The nanobody covered a patch of helices and loops on a target sequence from Drosophila innubila mitogen-activated protein kinase kinase kinase 7-like isoform X1. This surface mixed charged and nonpolar side chains with exposed backbone. All structures and binding outcomes described here were computed, and none was measured.

Target sequence: MILDRIYKTEYTAPEVLVESKYTEKSDVYSFGIILWEVMSRKKPFSEMSLLEIMDKVQKGIRPDLNDANIFKNTNPIKDFNTKCWHSDPQKRPTMKNLILSLGNMLLSA

Starting nanobody: QVQLQESGGGLVQAGGSLRLSCAASGSISSDNYMTWYRQAPGKQREWVATMDSYGVPTYASSVEGRFTLSRDNAKNTVYLQMNSLKPEDTAVYYCNLYQGNKDYWGQGTQVTVSS

Predicted starting complex, target first:
């Protein structure tokens, strides 16, 4: 028995942390955190306890987009990142639209 | 070297409205969070609302629907419009700026809601 379920709090959407509302939109949130990690080459919320991460995320605080300056002129990608981790799940893109938007945005950068 | 100046507090009847302002000056990052907290006498400081640099607000459930946060990035100022005020909203309201993994605090402004 058992399964050690590893919950990655730093990648978990606020509505999952508070209400256990798992949806496609909560996966889009997790993608937003991963995109930031790729762009910054840093761990999200490093040196924070799990309780501190939960508190900050519920308040709308996200990883610092100024750390994501691996690519110079990254404003369109930063704006897209913000939509992915929006506090309101309905404001986040669908997974299908995420893939299309990211591809088009990278081709025009 | 960040300074925060709150204003707009005062005395108001239950059901009334107030608008608080918090102006930030100094070395302000383009990616920051401006937050209102409040503290009633004998109670712990309570989170009220947070605004990011992209104009996206997040509210505590106790104030959602009654309070509206807005931001003027040119002035590094956030505004908290407080409607339908209740005696339970009586507190000192503190502005906070979070940037670069550091918190900066204002001195607070008193809000008193009489019944």
């Amino acid at each position: 028995m058992i399964l050690d379920r590893i919950y990655k709090t730093e990648y978990t959407a606020p509505e999952v942390l508070v209400e256990s509302k798992y949806t496609e939109k909560s996966d889009v949130y997790s993608f937003g955190i991963i995109l930031w990690e790729v762009m910054s080459r840093k761990k999200p919320f490093s040196e924070m306890s799990l309780l501190e991460i939960m508190d900050k995320v519920q308040k709308g605080i996200r990883p610092d987009l100024n750390d994501a300056n691996i690519f110079k002129n990254t404003n369109p990608i930063k704006d897209f990142n913000t939509k992915c981790w929006h506090s309101d799940p309905q404001k986040r893109p669908t997974m299908k639209n995420l893939i299309l938007s990211l591809g088009n945005m990278l081709l025009s950068a | 070297q960040v300074q925060l100046q709150e204003s707009g507090g005062g005395l108001v009847q239950a059901g009334g409205s107030l608008r608080l302002s918090c102006a930030a000056s100094g070395s302000i990052s383009s990616d920051n969070y401006m937050t209102w907290y409040r503290q009633a006498p004998g109670k712990q400081r309570e989170w009220v609302a947070t605004m990011d640099s992209y104009g996206v607000p997040t509210y505590a459930s106790s104030v959602e629907g009654r309070f509206t946060l807005s931001r003027d990035n040119a002035k590094n100022t956030v505004y908290l419009q407080m409607n339908s005020l209740k005696p339970e909203d009586t507190a000192v309201y503190y502005c906070n700026l979070y940037q670069g993994n550091k918190d900066y605090w204002g001195q607070g402004t008193q809000v008193t809601v009489s019944s």

Residues were numbered sequentially along each chain, without an antibody scheme. Initially, the binder's CDR1 lay along target residues G60 to N66, CDR2 reached target K59, L65, T82, H86 and S87, and CDR3 met target K56 and I61. Framework residues Y37 and W47 also engaged the target's K59. Each trial applied one or more swaps to the reference, the best binder so far, and was judged against it.

In trial 1, Y33Q was predicted to bind worse. The CDR1 tyrosine had rested against target G60 and I61 and hydrogen-bonded to the backbone of R62. The variant could not be placed reliably, perhaps because glutamine, though able to hydrogen-bond, lacks the ring's broad surface.

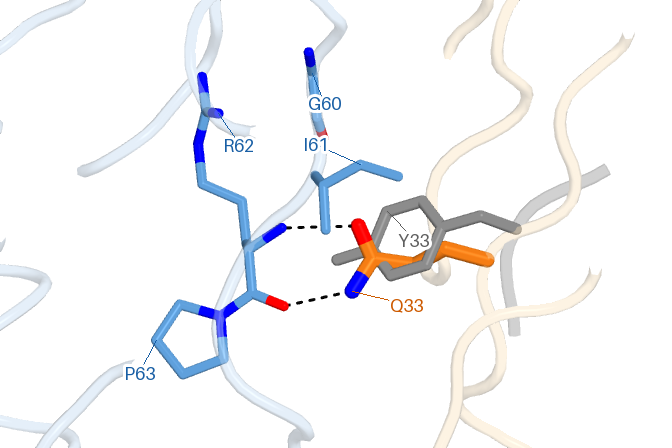
Y33Q is shown near target G60, I61, R62 and P63, with the old side chain gray, the new one orange and target residues blue. Here and below, any dashes link polar atoms that lie close in one sampled model; a bond that most other predictions lack is treated as absent in the text.

Trial 2, S29D, also gave worse predicted binding. This CDR1 serine had formed a hydrogen bond to target N66. No dependable binding arrangement emerged with aspartate, so the role of its added charge remained unclear.

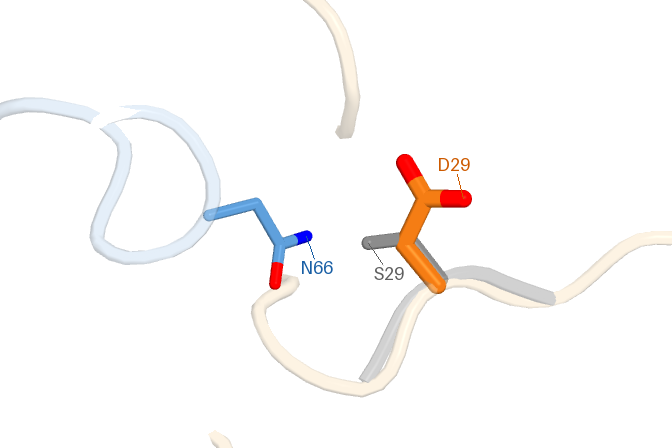
S29D is shown beside target N66.

With Y98R in trial 3, the nanobody was predicted to bind worse. The CDR3 tyrosine had lain against target K56 and I61. The variant's placement was uncertain, but a positive charge plausibly suited this lysine and isoleucine less than a ring did.

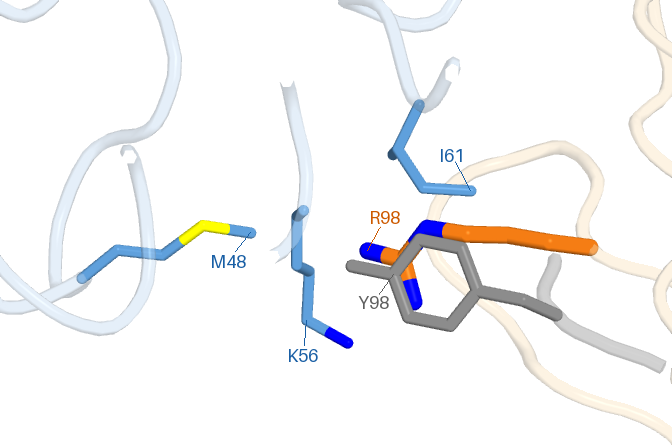
Y98R appears with target M48, K56 and I61.

Trial 4 introduced Y33L, which was predicted to bind worse. Leucine is hydrophobic but has no hydroxyl to offer the target's R62 backbone, and no reliable complex emerged. Together with the glutamine result, this suggested that both ring and hydroxyl were useful.

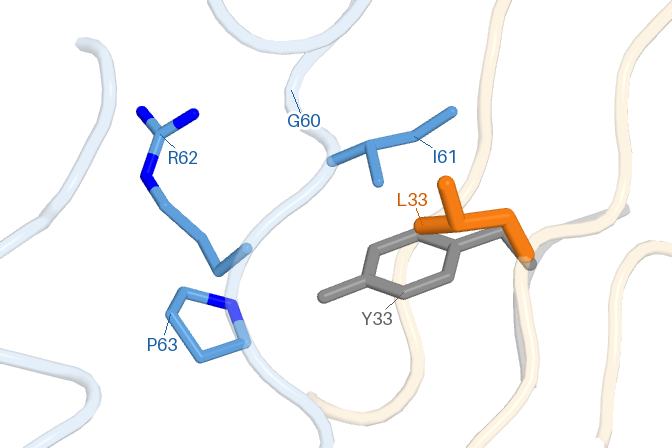
Y33L is overlaid on the earlier design's pose near target G60, I61, R62 and P63.

Worse binding was predicted for S29R in trial 5. A long, charged arginine replaced the small hydrogen-bonding partner of target N66, but the modelled complex was too uncertain to reveal a cause.

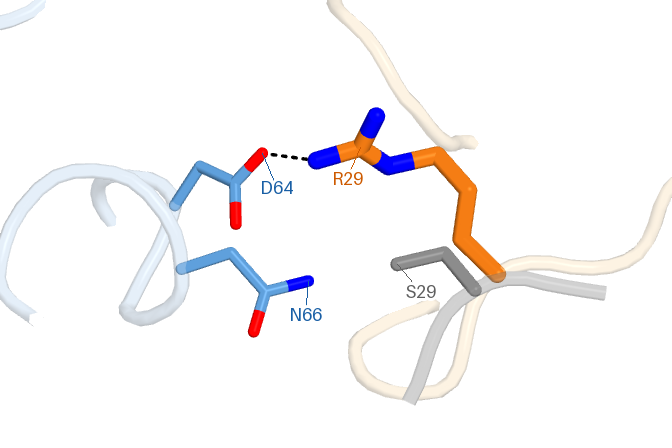
S29R is drawn with target D64 and N66.

Trial 6 combined D31E and Y98P, and the pair was predicted to bind worse. In CDR1, D31 had touched the like-charged target D64 and hydrogen-bonded to the backbone of L65. A longer acid might have disturbed that bond, while proline removed the ring beside target K56 and I61. The variant had no reliable placement, and neither swap could be blamed alone.

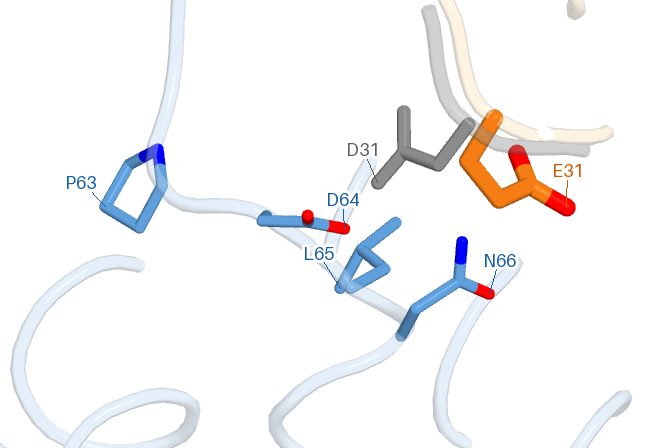
D31E is overlaid on the earlier design's pose near target P63, D64, L65 and N66.

In trial 7, S29K was predicted to bind far better and became the reference. Lysine lay against target N66 in place of serine's hydrogen bond. The backbone of binder D31 gained a hydrogen bond to N66, while binder Y33 lost contact with target G60. Since arginine had fared worse, positive charge alone was an unlikely explanation. Lysine's slimmer chain may have let CDR1 settle more favorably.

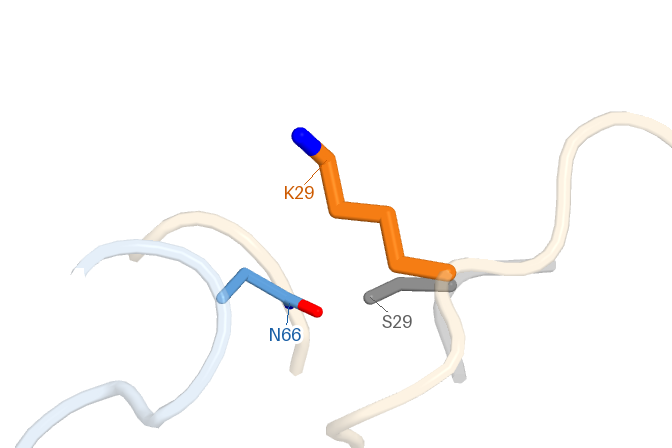
S29K appears next to target N66.

Trial 8 paired S30N with Y98G and gave far worse predicted binding. Binder S30 had hydrogen-bonded to target N66, and glycine left no side chain to cover target K56 and I61. Either change could have mattered, and no trustworthy arrangement was found.

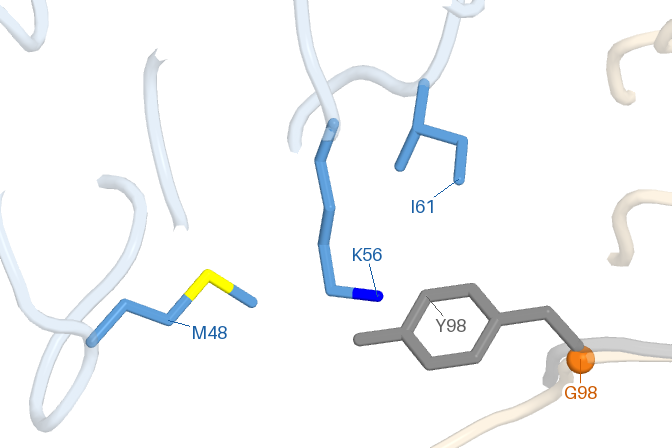
Y98G is superimposed on the earlier design's pose with target M48, K56 and I61.

The Y54E variant of trial 9 was predicted to bind far worse. This CDR2 tyrosine had nestled against target L65 and T82. Glutamate was probably a poor match for their nonpolar surfaces, although its own contacts could not be established.

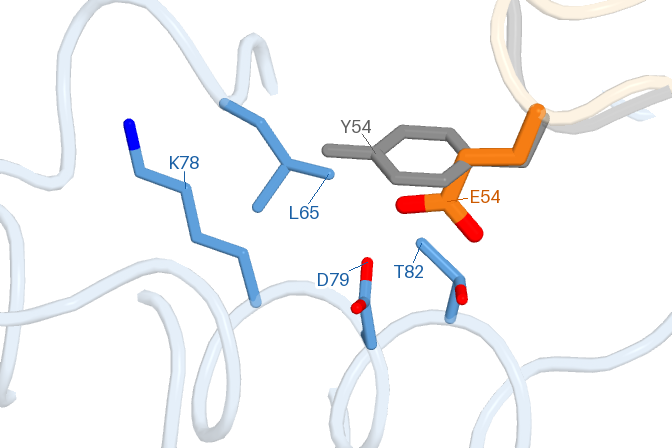
Y54E is overlaid on the earlier design's pose among target L65, K78, D79 and T82.

Far better binding was predicted for T58N in trial 10, and it joined S29K in the reference. The CDR2 threonine had still touched target K59 but no longer made the starting design's hydrogen bond to target S87. Asparagine made both contacts, suggesting that its amide reached the serine more readily than threonine's hydroxyl.

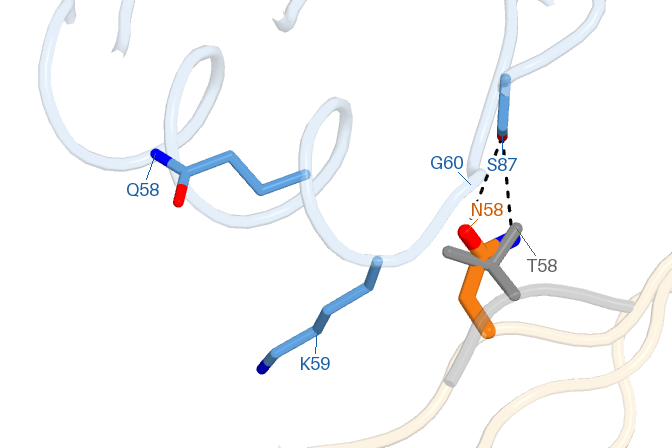
T58N is shown with target Q58, K59, G60 and S87.

Trial 11 made the swap T50Y, predicted to bind far worse. By then this CDR2 threonine only grazed target K59. The variant found no convincing fit, possibly because a bulky ring had too little room there.

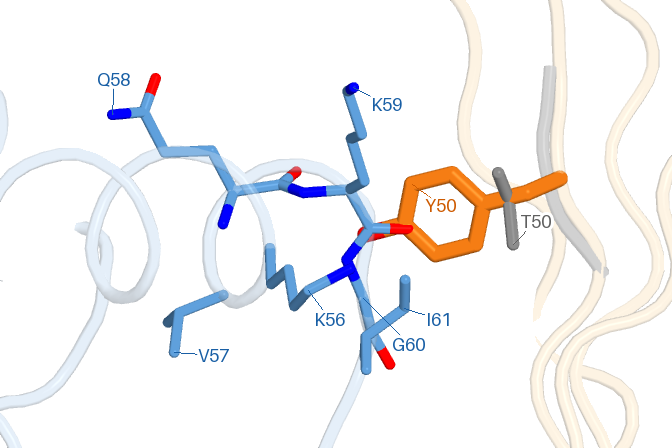
T50Y is superimposed on the earlier design's pose beside target K56 through I61.

Y98R returned in trial 12 and was predicted to bind far worse than the updated reference. This time the new contacts could be read: packing against target K56 and I61 was gone, and arginine's charge sat near that of K56. Lost packing and repulsion probably both contributed.

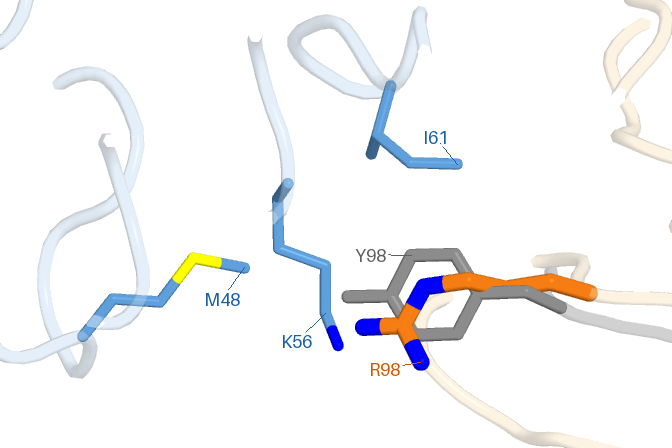
Y98R is drawn beside target M48, K56 and I61.

In trial 13, G100R left predicted binding about the same and was not kept. The CDR3 glycine had only brushed target D64, whereas arginine formed salt bridges with target D64 and D67 and leaned on N66. However, it also approached the positive target K42, and binder K29 lost its contact with N66. These gains and costs may have cancelled.

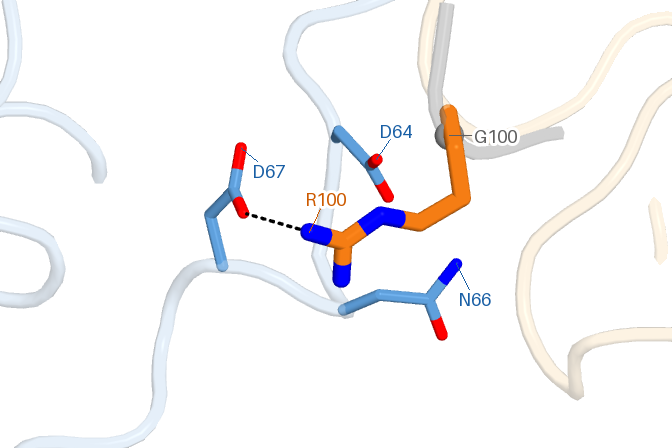
G100R appears with target D64, N66 and D67.

N58D, in trial 14, was predicted to bind far worse. Asparagine had touched target K59 and hydrogen-bonded to S87, whereas the aspartate variant could not be positioned with confidence. The two side chains have similar shapes, so the likely cause was the added charge or the loss of the amide's hydrogen-bond donor.

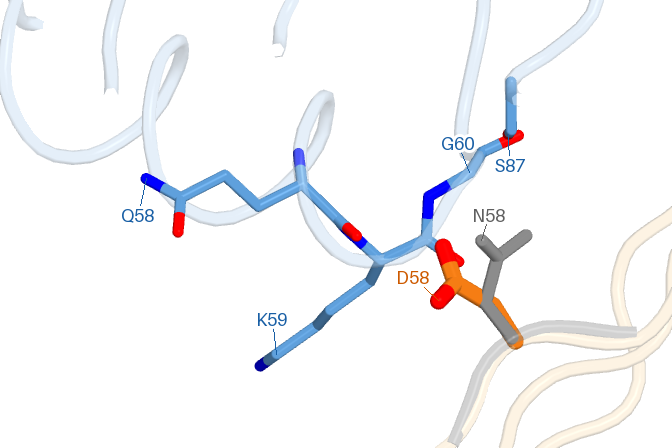
N58D is overlaid on the earlier design's pose with target Q58, K59, G60 and S87.

For Y98D in trial 15, predicted binding was far worse. No reliable complex formed, even though an acid might have complemented target K56. With both charges faring poorly here, the ring's cover of target K56 and I61 seemed more important than charge pairing.

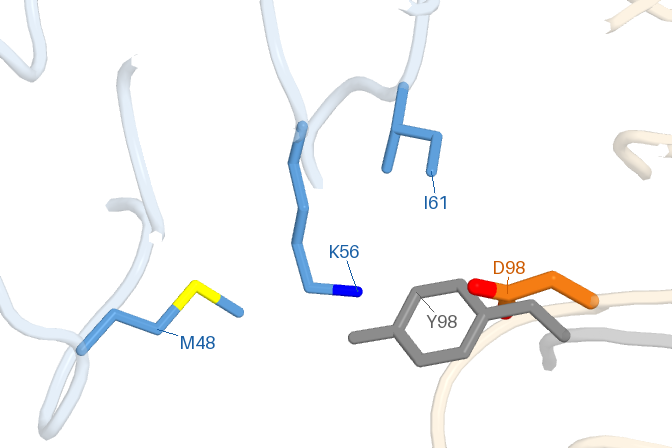
Y98D is shown near target M48, K56 and I61.

Trial 16 brought together S30T and Y33L, which were predicted to bind far worse. The swaps altered a hydrogen-bonding partner of target N66 and removed the tyrosine serving target I61 and R62, leaving the binder's placement unresolved. Y33L had already been unfavorable alone, but the effect of S30T was not isolated.

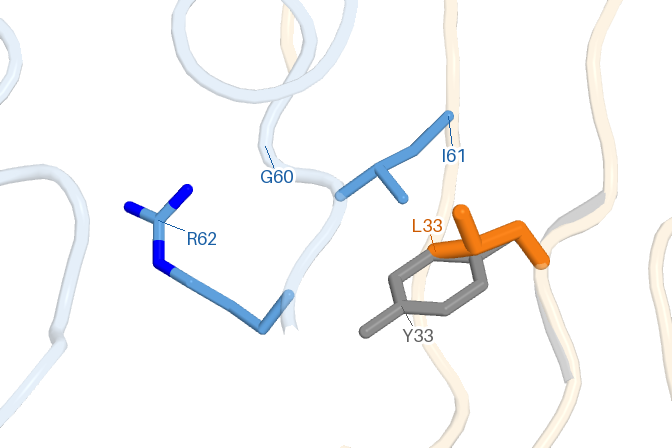
Y33L is superimposed on the earlier design's pose beside target G60, I61 and R62.

With D31G in trial 17, the binder was predicted to bind far worse. Aspartate had rested on target L65, hydrogen-bonded to its backbone and used its own backbone to bond to target N66. Glycine merely skimmed D64 and N66, and binder K29 also lost its packing. These losses apparently outweighed any relief from repulsion by target D64.

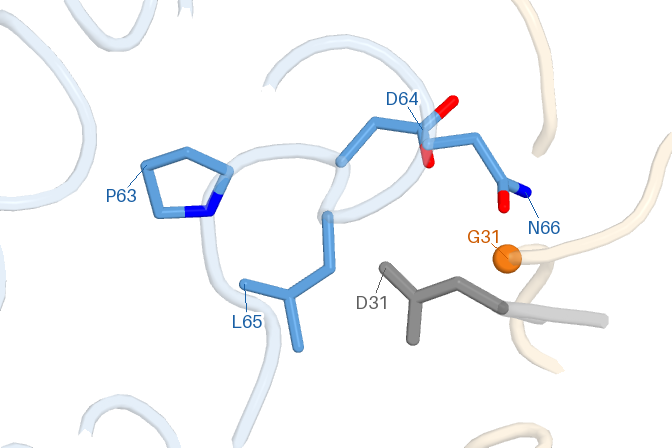
D31G is drawn with target P63, D64, L65 and N66.

Trial 18 combined D52S and V56F in CDR2; the variant was predicted to bind better, and both swaps entered the reference. Binder position 52 had no persistent target contact before or after, while phenylalanine, like valine, lay against target H86. An aromatic ring may have suited the histidine, but the contacts did not explain the gain or assign it to either swap.

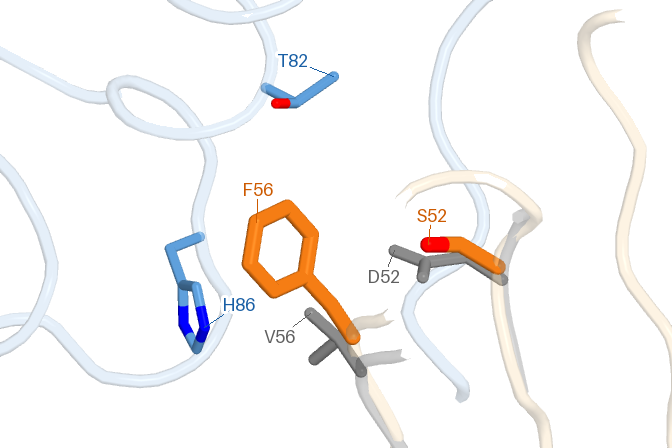
V56F and D52S are shown with target T82 and H86.

In trial 19, D31N was predicted to bind far worse. Asparagine touched target D64 but lost aspartate's contacts with target L65 and N66. As with glycine, removing an apparent charge conflict seemed to cost more than it saved.

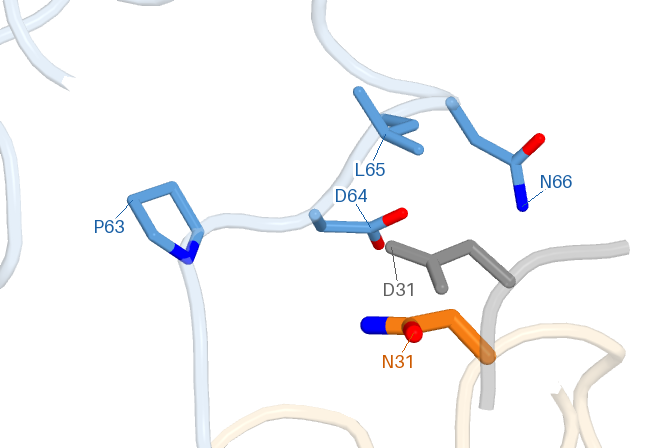
D31N appears beside target P63, D64, L65 and N66.

The best design overall came from trial 18. It carried S29K, D52S, V56F and T58N, had a confidently modelled interface and was predicted to bind far better than the starting nanobody.

Final nanobody: QVQLQESGGGLVQAGGSLRLSCAASGSIKSDNYMTWYRQAPGKQREWVATMSSYGFPNYASSVEGRFTLSRDNAKNTVYLQMNSLKPEDTAVYYCNLYQGNKDYWGQGTQVTVSS

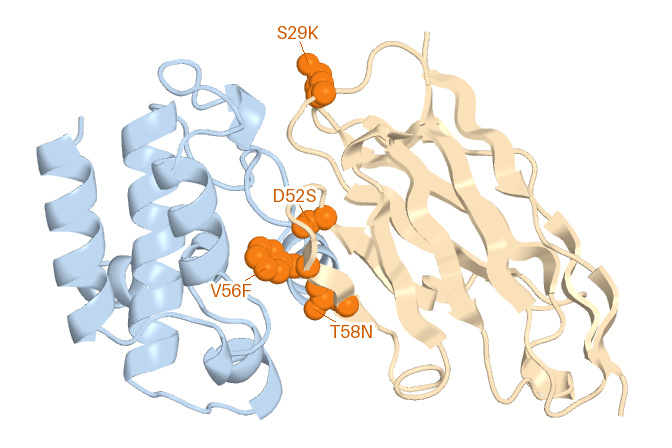
The final complex is shown with the target pale blue, the binder pale orange and side chains differing from the start as orange spheres.

Against this target, the predictions favored aromatic side chains across the interface: binder Y33 on target I61 and the R62 backbone, Y54 on target L65, K78, D79 and T82, and Y98 on target K56 and I61. Binder F56 against target H86 was favored together with S52. Framework Y37 and W47 held target K59 in the final design, though neither was varied.

The preferred polar residues were specific: lysine at binder position 29 against target N66, aspartate at 31 bonding to target L65 and N66, and a neutral asparagine at 58 reaching target S87. The predictions argued against replacing the tyrosines at 33, 54 and 98, putting a bulky ring at 50, or assuming that close relatives would serve, as K versus R at 29, D versus N at 31 and N versus D at 58 showed. They also gave no clear reward for new salt bridges that came with a nearby like charge and the loss of an existing contact.